# Substitutions in a minibinder against a bacterial mRNA interferase

Target, a bacterial mRNA interferase: MRIKKFHVYAADLNPRYGTEPGKVRPVIVIQTDILNLIHPSTIVCPISTNVHPESDLLRVHLRKGEAGLTKASDILIDQVRAIDNRRFIKELGVISDKNKLKLLDNLQLLILE

Starting minibinder: SGKFAEGFNQIKDNFKAAMPGMTAREAVDSFDGQGDKIYELIQRYPDEFTPEMIQAQYQWVAEFAVDLRKLRERDREAAANQ

Co-folded model of the target and the binder:
Amino acid sequence: MRIKKFHVYAADLNPRYGTEPGKVRPVIVIQTDILNLIHPSTIVCPISTNVHPESDLLRVHLRKGEAGLTKASDILIDQVRAIDNRRFIKELGVISDKNKLKLLDNLQLLILE
Amino acid sequence: SGKFAEGFNQIKDNFKAAMPGMTAREAVDSFDGQGDKIYELIQRYPDEFTPEMIQAQYQWVAEFAVDLRKLRERDREAAANQ
């Protein structure tokens, strides 16, 4: 399976600790593709169907059907983490160009500024 | 001395030549796009994708980070001189 930036995958995040999302769920890759070819871990954000439309900084909102998702979902930017590549199960799709830009902008504001 | 190493160095040299003409944002997007070219090299020359070549890719990421910081500073200075 090729791991690519801005692509969404099903991943096994078990076991759950505290407020961290667990279980098998979608994740989006935010790591550079040059590292994705060689690095044994990948930086991702989890995706949740527990949507909060009012939360625009900590979340990026995805419509039903985007990136192969069967329900409206939120990218959880405040839950960014590295995961071992063995946690990846299968590719679901890729987010829109508009949402790539929104994701990068929110990462910039929350983490990088 | 190998075809993978030759192709990798060509990808890196072409990117380095193009980078001064980009904004910092464009440079990040273009750097991420080099992954497709490197993937093609891995598929073509799988026996030449050695630990040495993996280390060369890590080194390029580090060099890119230095070059990107310089490009961001240039962009910031250009905006301040408007």

All structures and binding effects described here were inferred by computation, and none was measured.

1. Ile38→Phe + Ile54→Glu made the minibinder a poorer predicted binder than the starting design, which served as the first reference. Binder Ile38 had rested against target Ile34 and Leu37, and binder Ile54 against target Ile38. The variant could not be placed reliably on the target. The larger ring may have crowded this nonpolar patch, or the carboxylate may have been costly to bury there.

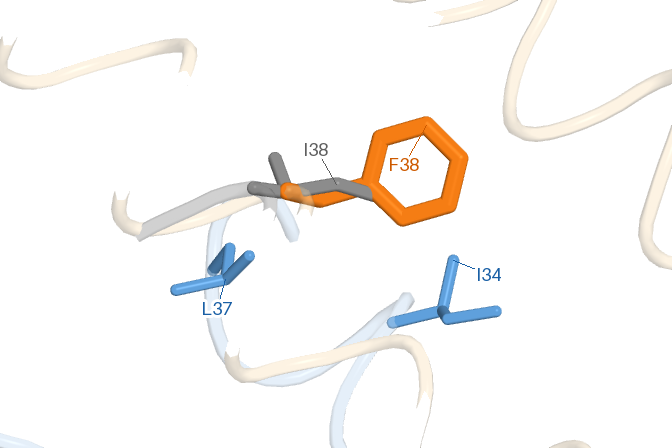
Ile38→Phe beside target Ile34 and Leu37, with the old side chain gray, the new one orange and target residues blue. Dashes in these pictures mark polar contacts in a single prediction; the description keeps to bonds found in a majority of the models.

2. Asp32→Gly left predicted binding about the same and was not kept. The aspartate had formed a salt bridge with target Lys5 and a hydrogen bond to target Thr32, whereas glycine only grazed target Thr32, Asp33 and Ile34. Binder Val61 also lost contact with target Ile34. The polar links apparently offered little net benefit here, perhaps because water competes for such groups.

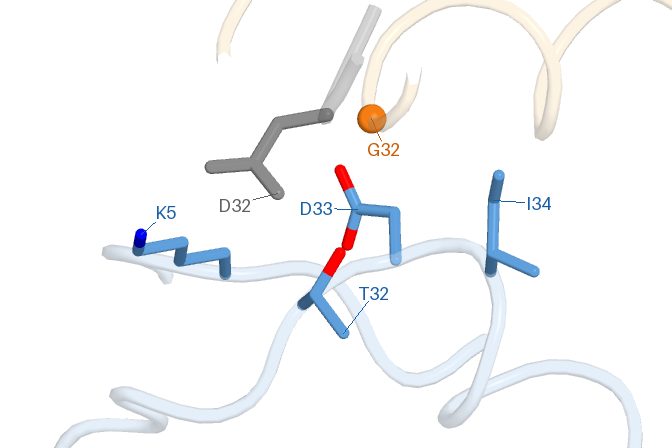
Asp32→Gly with target Lys5, Thr32, Asp33 and Ile34.

3. For Tyr58→Phe + Val61→Phe, the predicted effect was negative. Binder Tyr58 had lain against target Leu35 and Ile38 and hydrogen-bonded to target His39, while binder Val61 met target Ile34. No dependable binding geometry emerged. Removing the tyrosine hydroxyl and putting a ring in the space of a valine were both plausible causes.

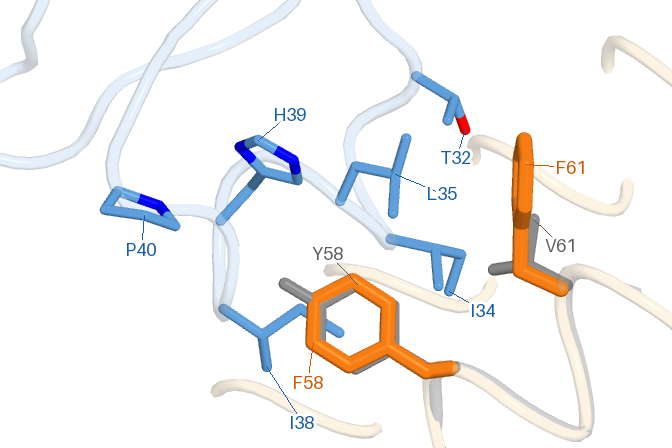
Tyr58→Phe + Val61→Phe near target Ile34, Leu35, Ile38 and His39.

4. Gln57→Glu + Val61→Arg gave a far poorer predicted binder. In the reference, these positions on the binder's third helix covered target Ile38 and Ile34, respectively. The variant's placement was uncertain, but both new side chains were charged, and isoleucine offers a charge nothing in return for the water it loses on burial.

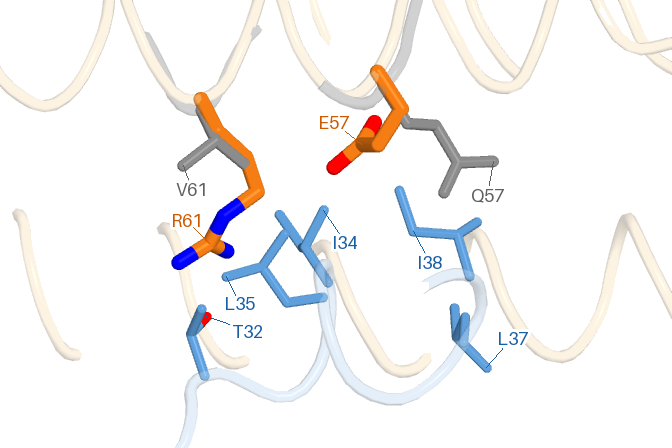
Gln57→Glu + Val61→Arg, overlaid on the earlier design's pose, near target Ile34, Leu35, Leu37 and Ile38.

5. Phe31→Lys had a strongly negative predicted effect. The phenylalanine, on the binder's second helix, had pressed against target Ile34, and with lysine the complex had no well-defined arrangement. As the only substitution, it pointed directly at position 31, which probably needed a nonpolar surface to cover that isoleucine.

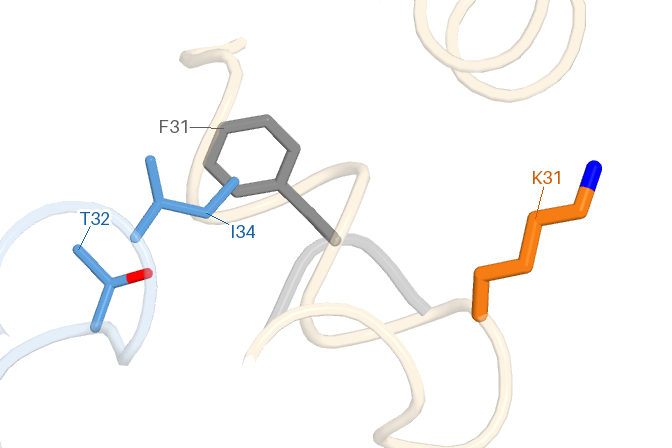
Phe31→Lys, overlaid on the earlier design's pose, with target Thr32 and Ile34.

6. With Phe49→Arg + Ile54→Val, predicted binding was essentially unchanged, and the starting design remained the reference. Both original residues had contacted target Ile38. Valine preserved that contact, while the arginine, in a binder loop, only brushed target Leu37. A smaller aliphatic group thus seemed adequate at position 54, and the loop's aromatic ring seemed dispensable.

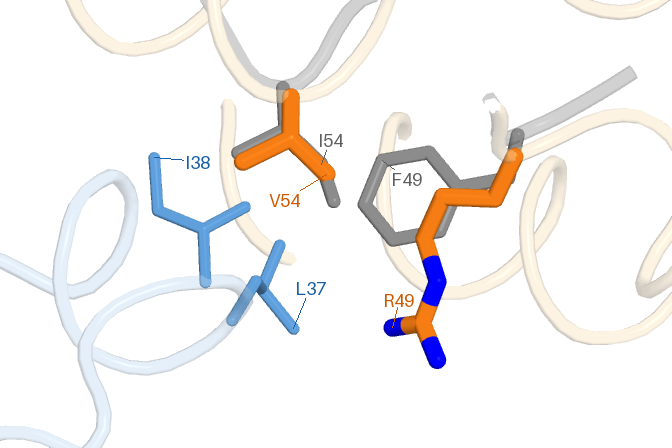
Phe49→Arg + Ile54→Val beside target Leu37 and Ile38.

7. Gly35→Ala + Trp60→Phe gave a far better predicted binder, which became the reference. Binder Gly35 had made a backbone hydrogen bond to target Arg2; alanine instead nestled against target Asp33, Ile34 and Leu37. Phe60 kept the tryptophan's contact with target Ile34. Elsewhere, binder Asp32 gained a hydrogen bond to the backbone of target Asp33, and binder Asp36 lost its salt bridge to target Lys4. The added methyl group may have filled a gap and steadied the helix, although its contribution could not be separated from that of Phe60.

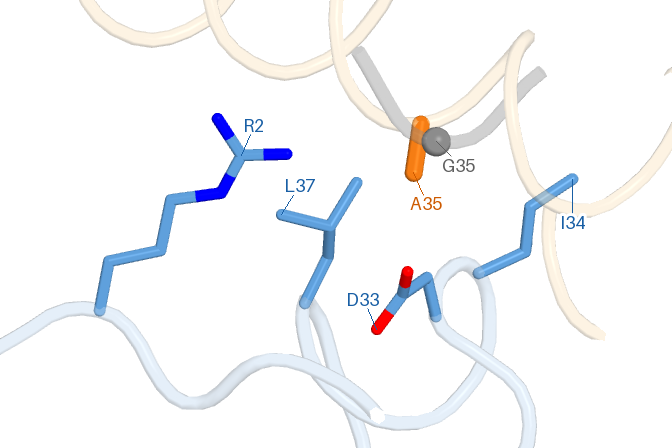
Gly35→Ala with target Arg2, Asp33, Ile34 and Leu37.

8. The predicted effect of Asp36→Asn + Val61→Asp was strongly negative. Binder Asp36 had paired with target Arg2, and binder Val61 had sat against target Ile34 and Leu35. The variant gave no trustworthy pose. It removed a charge that had a partner and introduced one beside nonpolar side chains, and either change could have been costly.

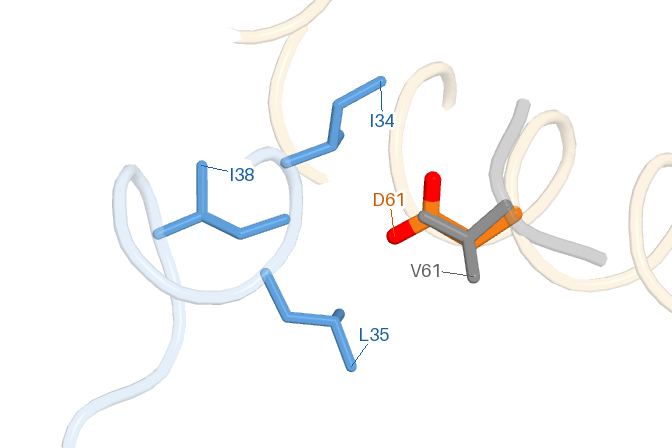
Val61→Asp, overlaid on the earlier design's pose, near target Ile34, Leu35 and Ile38.

9. Phe60→Leu was about neutral for predicted binding, so phenylalanine stayed. Its ring had reached target Ile34, whereas leucine made no lasting contact with the target, and binder Ile38 also lost its hold on Ile34. Tolerance of these losses suggested that position 60 contributed little in this background.

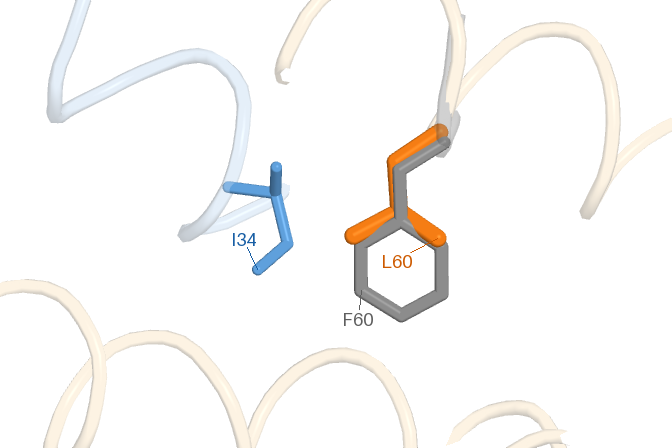
Phe60→Leu with target Ile34.

10. Asp32→Arg + Tyr39→Glu produced a much poorer predicted binder. Binder Asp32 had linked to target Lys5, Thr32 and the backbone of Asp33, and binder Tyr39 had lain along target Arg2 and Leu37. The new contacts could not be established. Arginine may have been repelled by Lys5, a penalty that glycine in variant 2 would have avoided, and glutamate was probably a poor cover for Leu37.

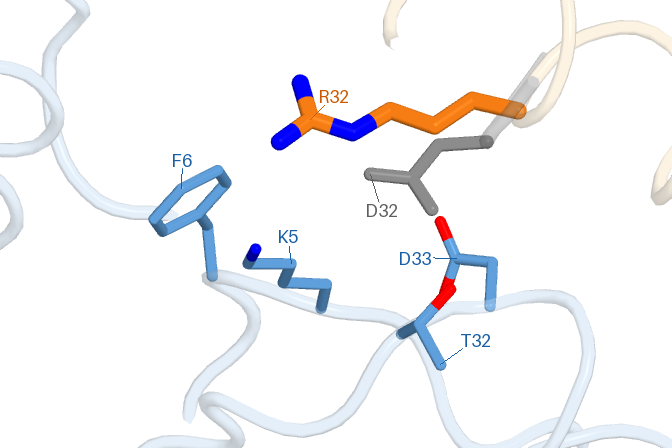
Asp32→Arg near target Lys5, Phe6, Thr32 and Asp33.

11. Phe31→Met + Tyr39→Gln had a large negative effect on predicted binding. The partners stayed the same: target Ile34 for position 31, and target Arg2 and Leu37 for position 39. Binder Asp32, however, lost its salt bridge and hydrogen bonds and lay near the like charge of target Asp33. Flexible chains may have filled the space less well than rings and shifted the fit of the helix.

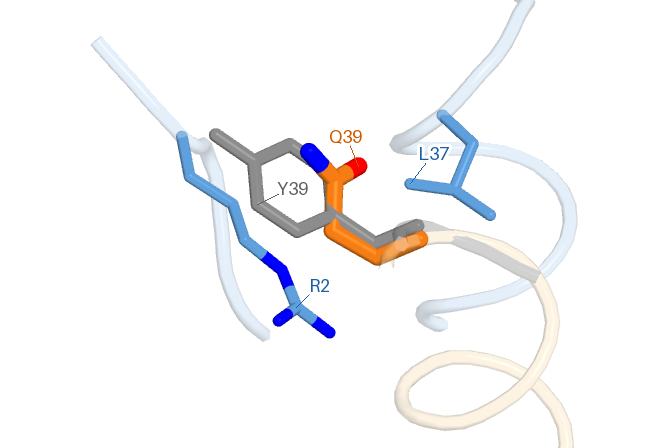
Tyr39→Gln beside target Arg2 and Leu37.

12. Gln57→Met yielded a better predicted binder and was carried forward with Ala35 and Phe60. Glutamine had contacted target Ile38, and methionine extended this to target Leu37. A flexible nonpolar chain probably suited these aliphatic residues better than an amide did. The gain came even though binder Asp32 now lay close to the negative charge of target Asp33.

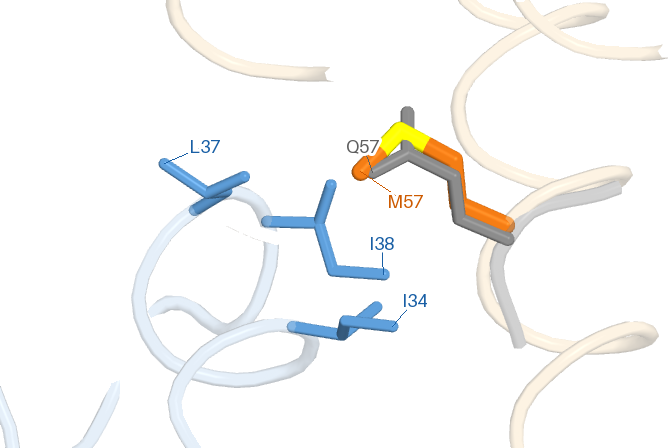
Gln57→Met with target Ile34, Leu37 and Ile38.

13. With Tyr39→Lys + Phe60→Met, the predicted effect was negative. Lysine retained the tyrosine's contacts with target Arg2 and Leu37 but brought a positive charge next to the arginine. Methionine did not maintain the contact of Phe60 with target Ile34. A new salt bridge from binder Arg25 to target Asp105, and packing of binder Asp32 against target Thr32, did not compensate. Since position 60 had tolerated leucine, the lysine was the likelier cause, though it was not tested alone.

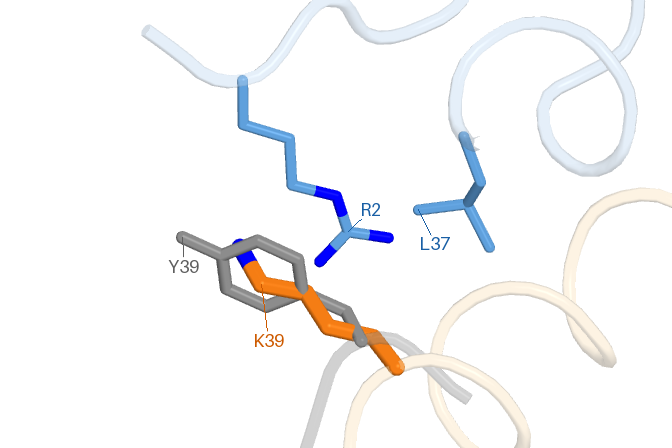
Tyr39→Lys beside target Arg2 and Leu37.

14. Arg25→Leu made no appreciable difference to predicted binding and was not adopted. Neither side chain at this second-helix position engaged the target consistently. The salt bridge seen in variant 13 was absent from the reference, so removing the arginine presumably sacrificed little.

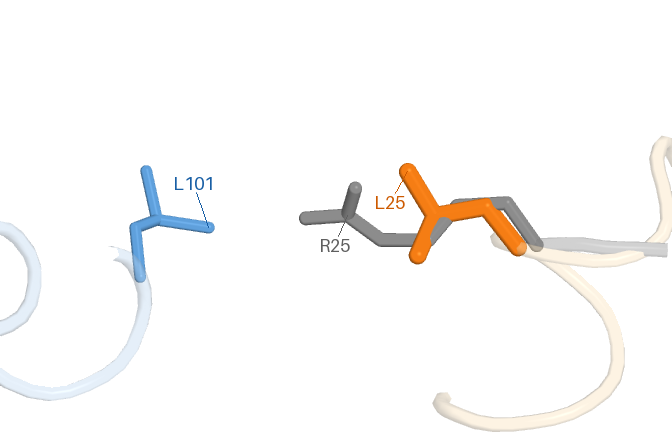
Arg25→Leu with target Leu101.

15. The variant carrying Asp36→Gln + Ile38→His was a far poorer predicted binder. At position 36, the salt bridge with target Arg2 gave way to a hydrogen bond. Binder Ile38 had fitted against target Ile34 and Leu37, but histidine only skimmed Leu37. Binder Tyr58 did gain a hydrogen bond to the backbone of target Ile38. The lost charge pairing, the lost nonpolar packing or both probably outweighed it.

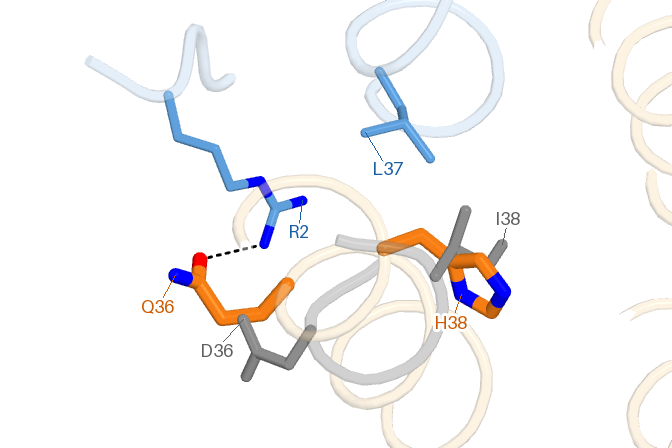
Asp36→Gln + Ile38→His near target Arg2 and Leu37, with the old binder overlaid on the new pose.

16. After Ala62→Glu, predicted binding was about level with the reference, which was retained. Although this third-helix position adjoined binder Val61, neither alanine nor glutamate made persistent contact with the target. The charge was probably tolerated because it stayed outside the interface.

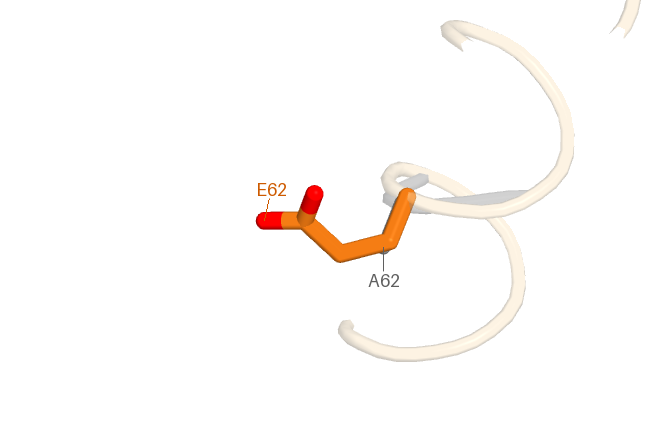
Ala62→Glu, with no target residue near enough to be drawn.

17. For Phe49→Tyr + Tyr58→Trp, the predicted effect was strongly negative. Binder Phe49 had leaned on target Ile38, while tyrosine made only glancing contact with it and with target Leu37. Tryptophan lay against target Leu35, Ile38 and His39 but lacked the hydrogen bond that Tyr58 had made to the histidine. Binder Asp32 also lost its bond to the backbone of target Asp33, and binder Phe60 its contact with target Ile34. Given the earlier tolerance at position 49, a poor fit of the bulky indole was the more plausible explanation, though unproven.

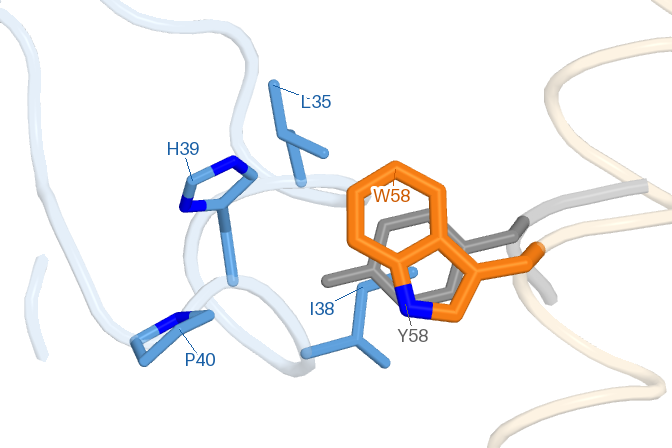
Tyr58→Trp with target Leu35, Ile38, His39 and Pro40.

18. Ser30→Thr + Val66→Pro had a positive predicted effect, and both substitutions entered the reference. Neither position, on the binder's second and third helices respectively, held a stable contact with the target before or after. The contacts therefore did not explain the gain. Proline usually disturbs a helix, so an indirect change in shape was conceivable.

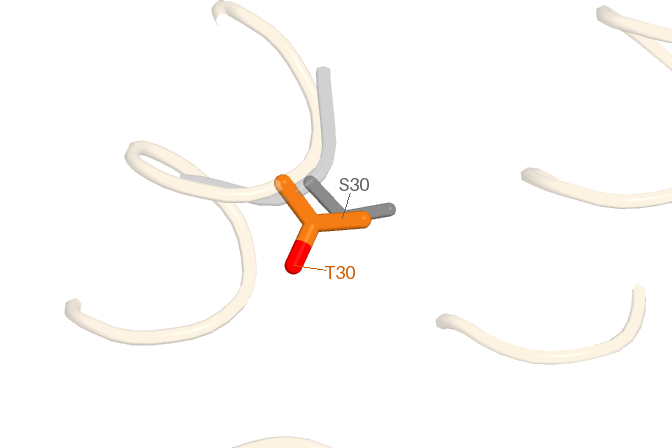
Ser30→Thr, with no target residue near enough to be drawn.

19. Val28→Tyr + Met57→Trp resulted in a much poorer predicted binder. Binder Val28 had only just reached target Lys5, whereas binder Met57 by now spanned target Ile34, Leu37 and Ile38. The variant could not be positioned with confidence. Both substitutions added bulk, and a rigid indole may have been unable to follow the surface as methionine had, though the tyrosine could also have interfered.

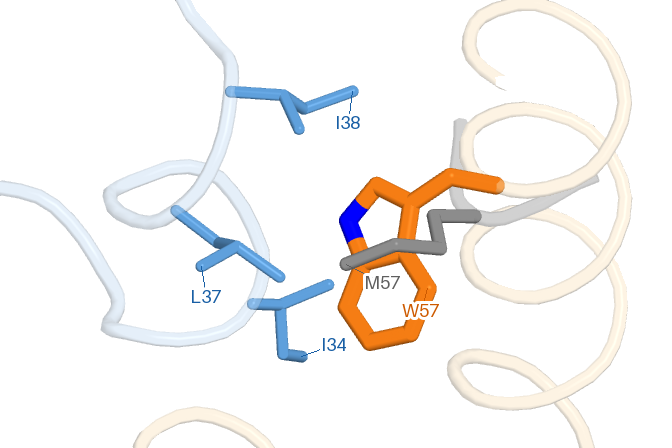
Met57→Trp beside target Ile34, Leu37 and Ile38.

The best design overall was variant 18, which carried Gly35→Ala + Trp60→Phe, Gln57→Met and Ser30→Thr + Val66→Pro. It was a far better predicted binder than the starting design, and its interface was modelled with confidence.

Final sequence: SGKFAEGFNQIKDNFKAAMPGMTAREAVDTFDGQADKIYELIQRYPDEFTPEMIQAMYQFVAEFAPDLRKLRERDREAAANQ

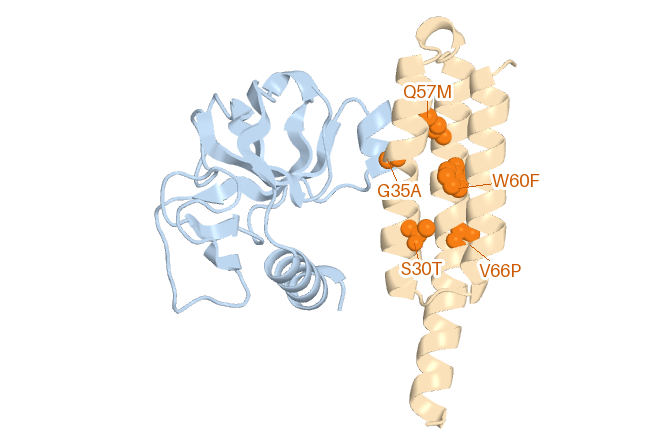
The whole final complex, with the target pale blue, the binder pale orange and side chains that differ from the start as orange spheres.

The predictions favored a closely fitting nonpolar cover for target Ile34, Leu35, Leu37 and Ile38. The binder's second helix supplied it through aromatic Phe31 and Tyr39, small Ala35 and aliphatic Ile38. Its third helix supplied isoleucine or valine at position 54, flexible Met57, aromatic Tyr58 and compact Val61. Single substitutions supported the nonpolar choices at positions 31 and 57, while the others rested on paired changes. Binder Phe49 and Phe60 also touched the patch but appeared more replaceable.

Around this patch, the favored design paired binder Asp36 with target Arg2, binder Tyr58 with target His39, and binder Asp32 with target Lys5, Thr32 and the backbone of Asp33, although glycine was tolerated at position 32 in the starting design. The predictions disfavored variants that put charged or polar groups into the central nonpolar contacts, placed positive charge beside target Arg2 or Lys5, or introduced larger rings at binder positions 38, 57, 58 or 61. Overall, they favored nonpolar side chains matched to the available space, with complementary polar groups at the edge.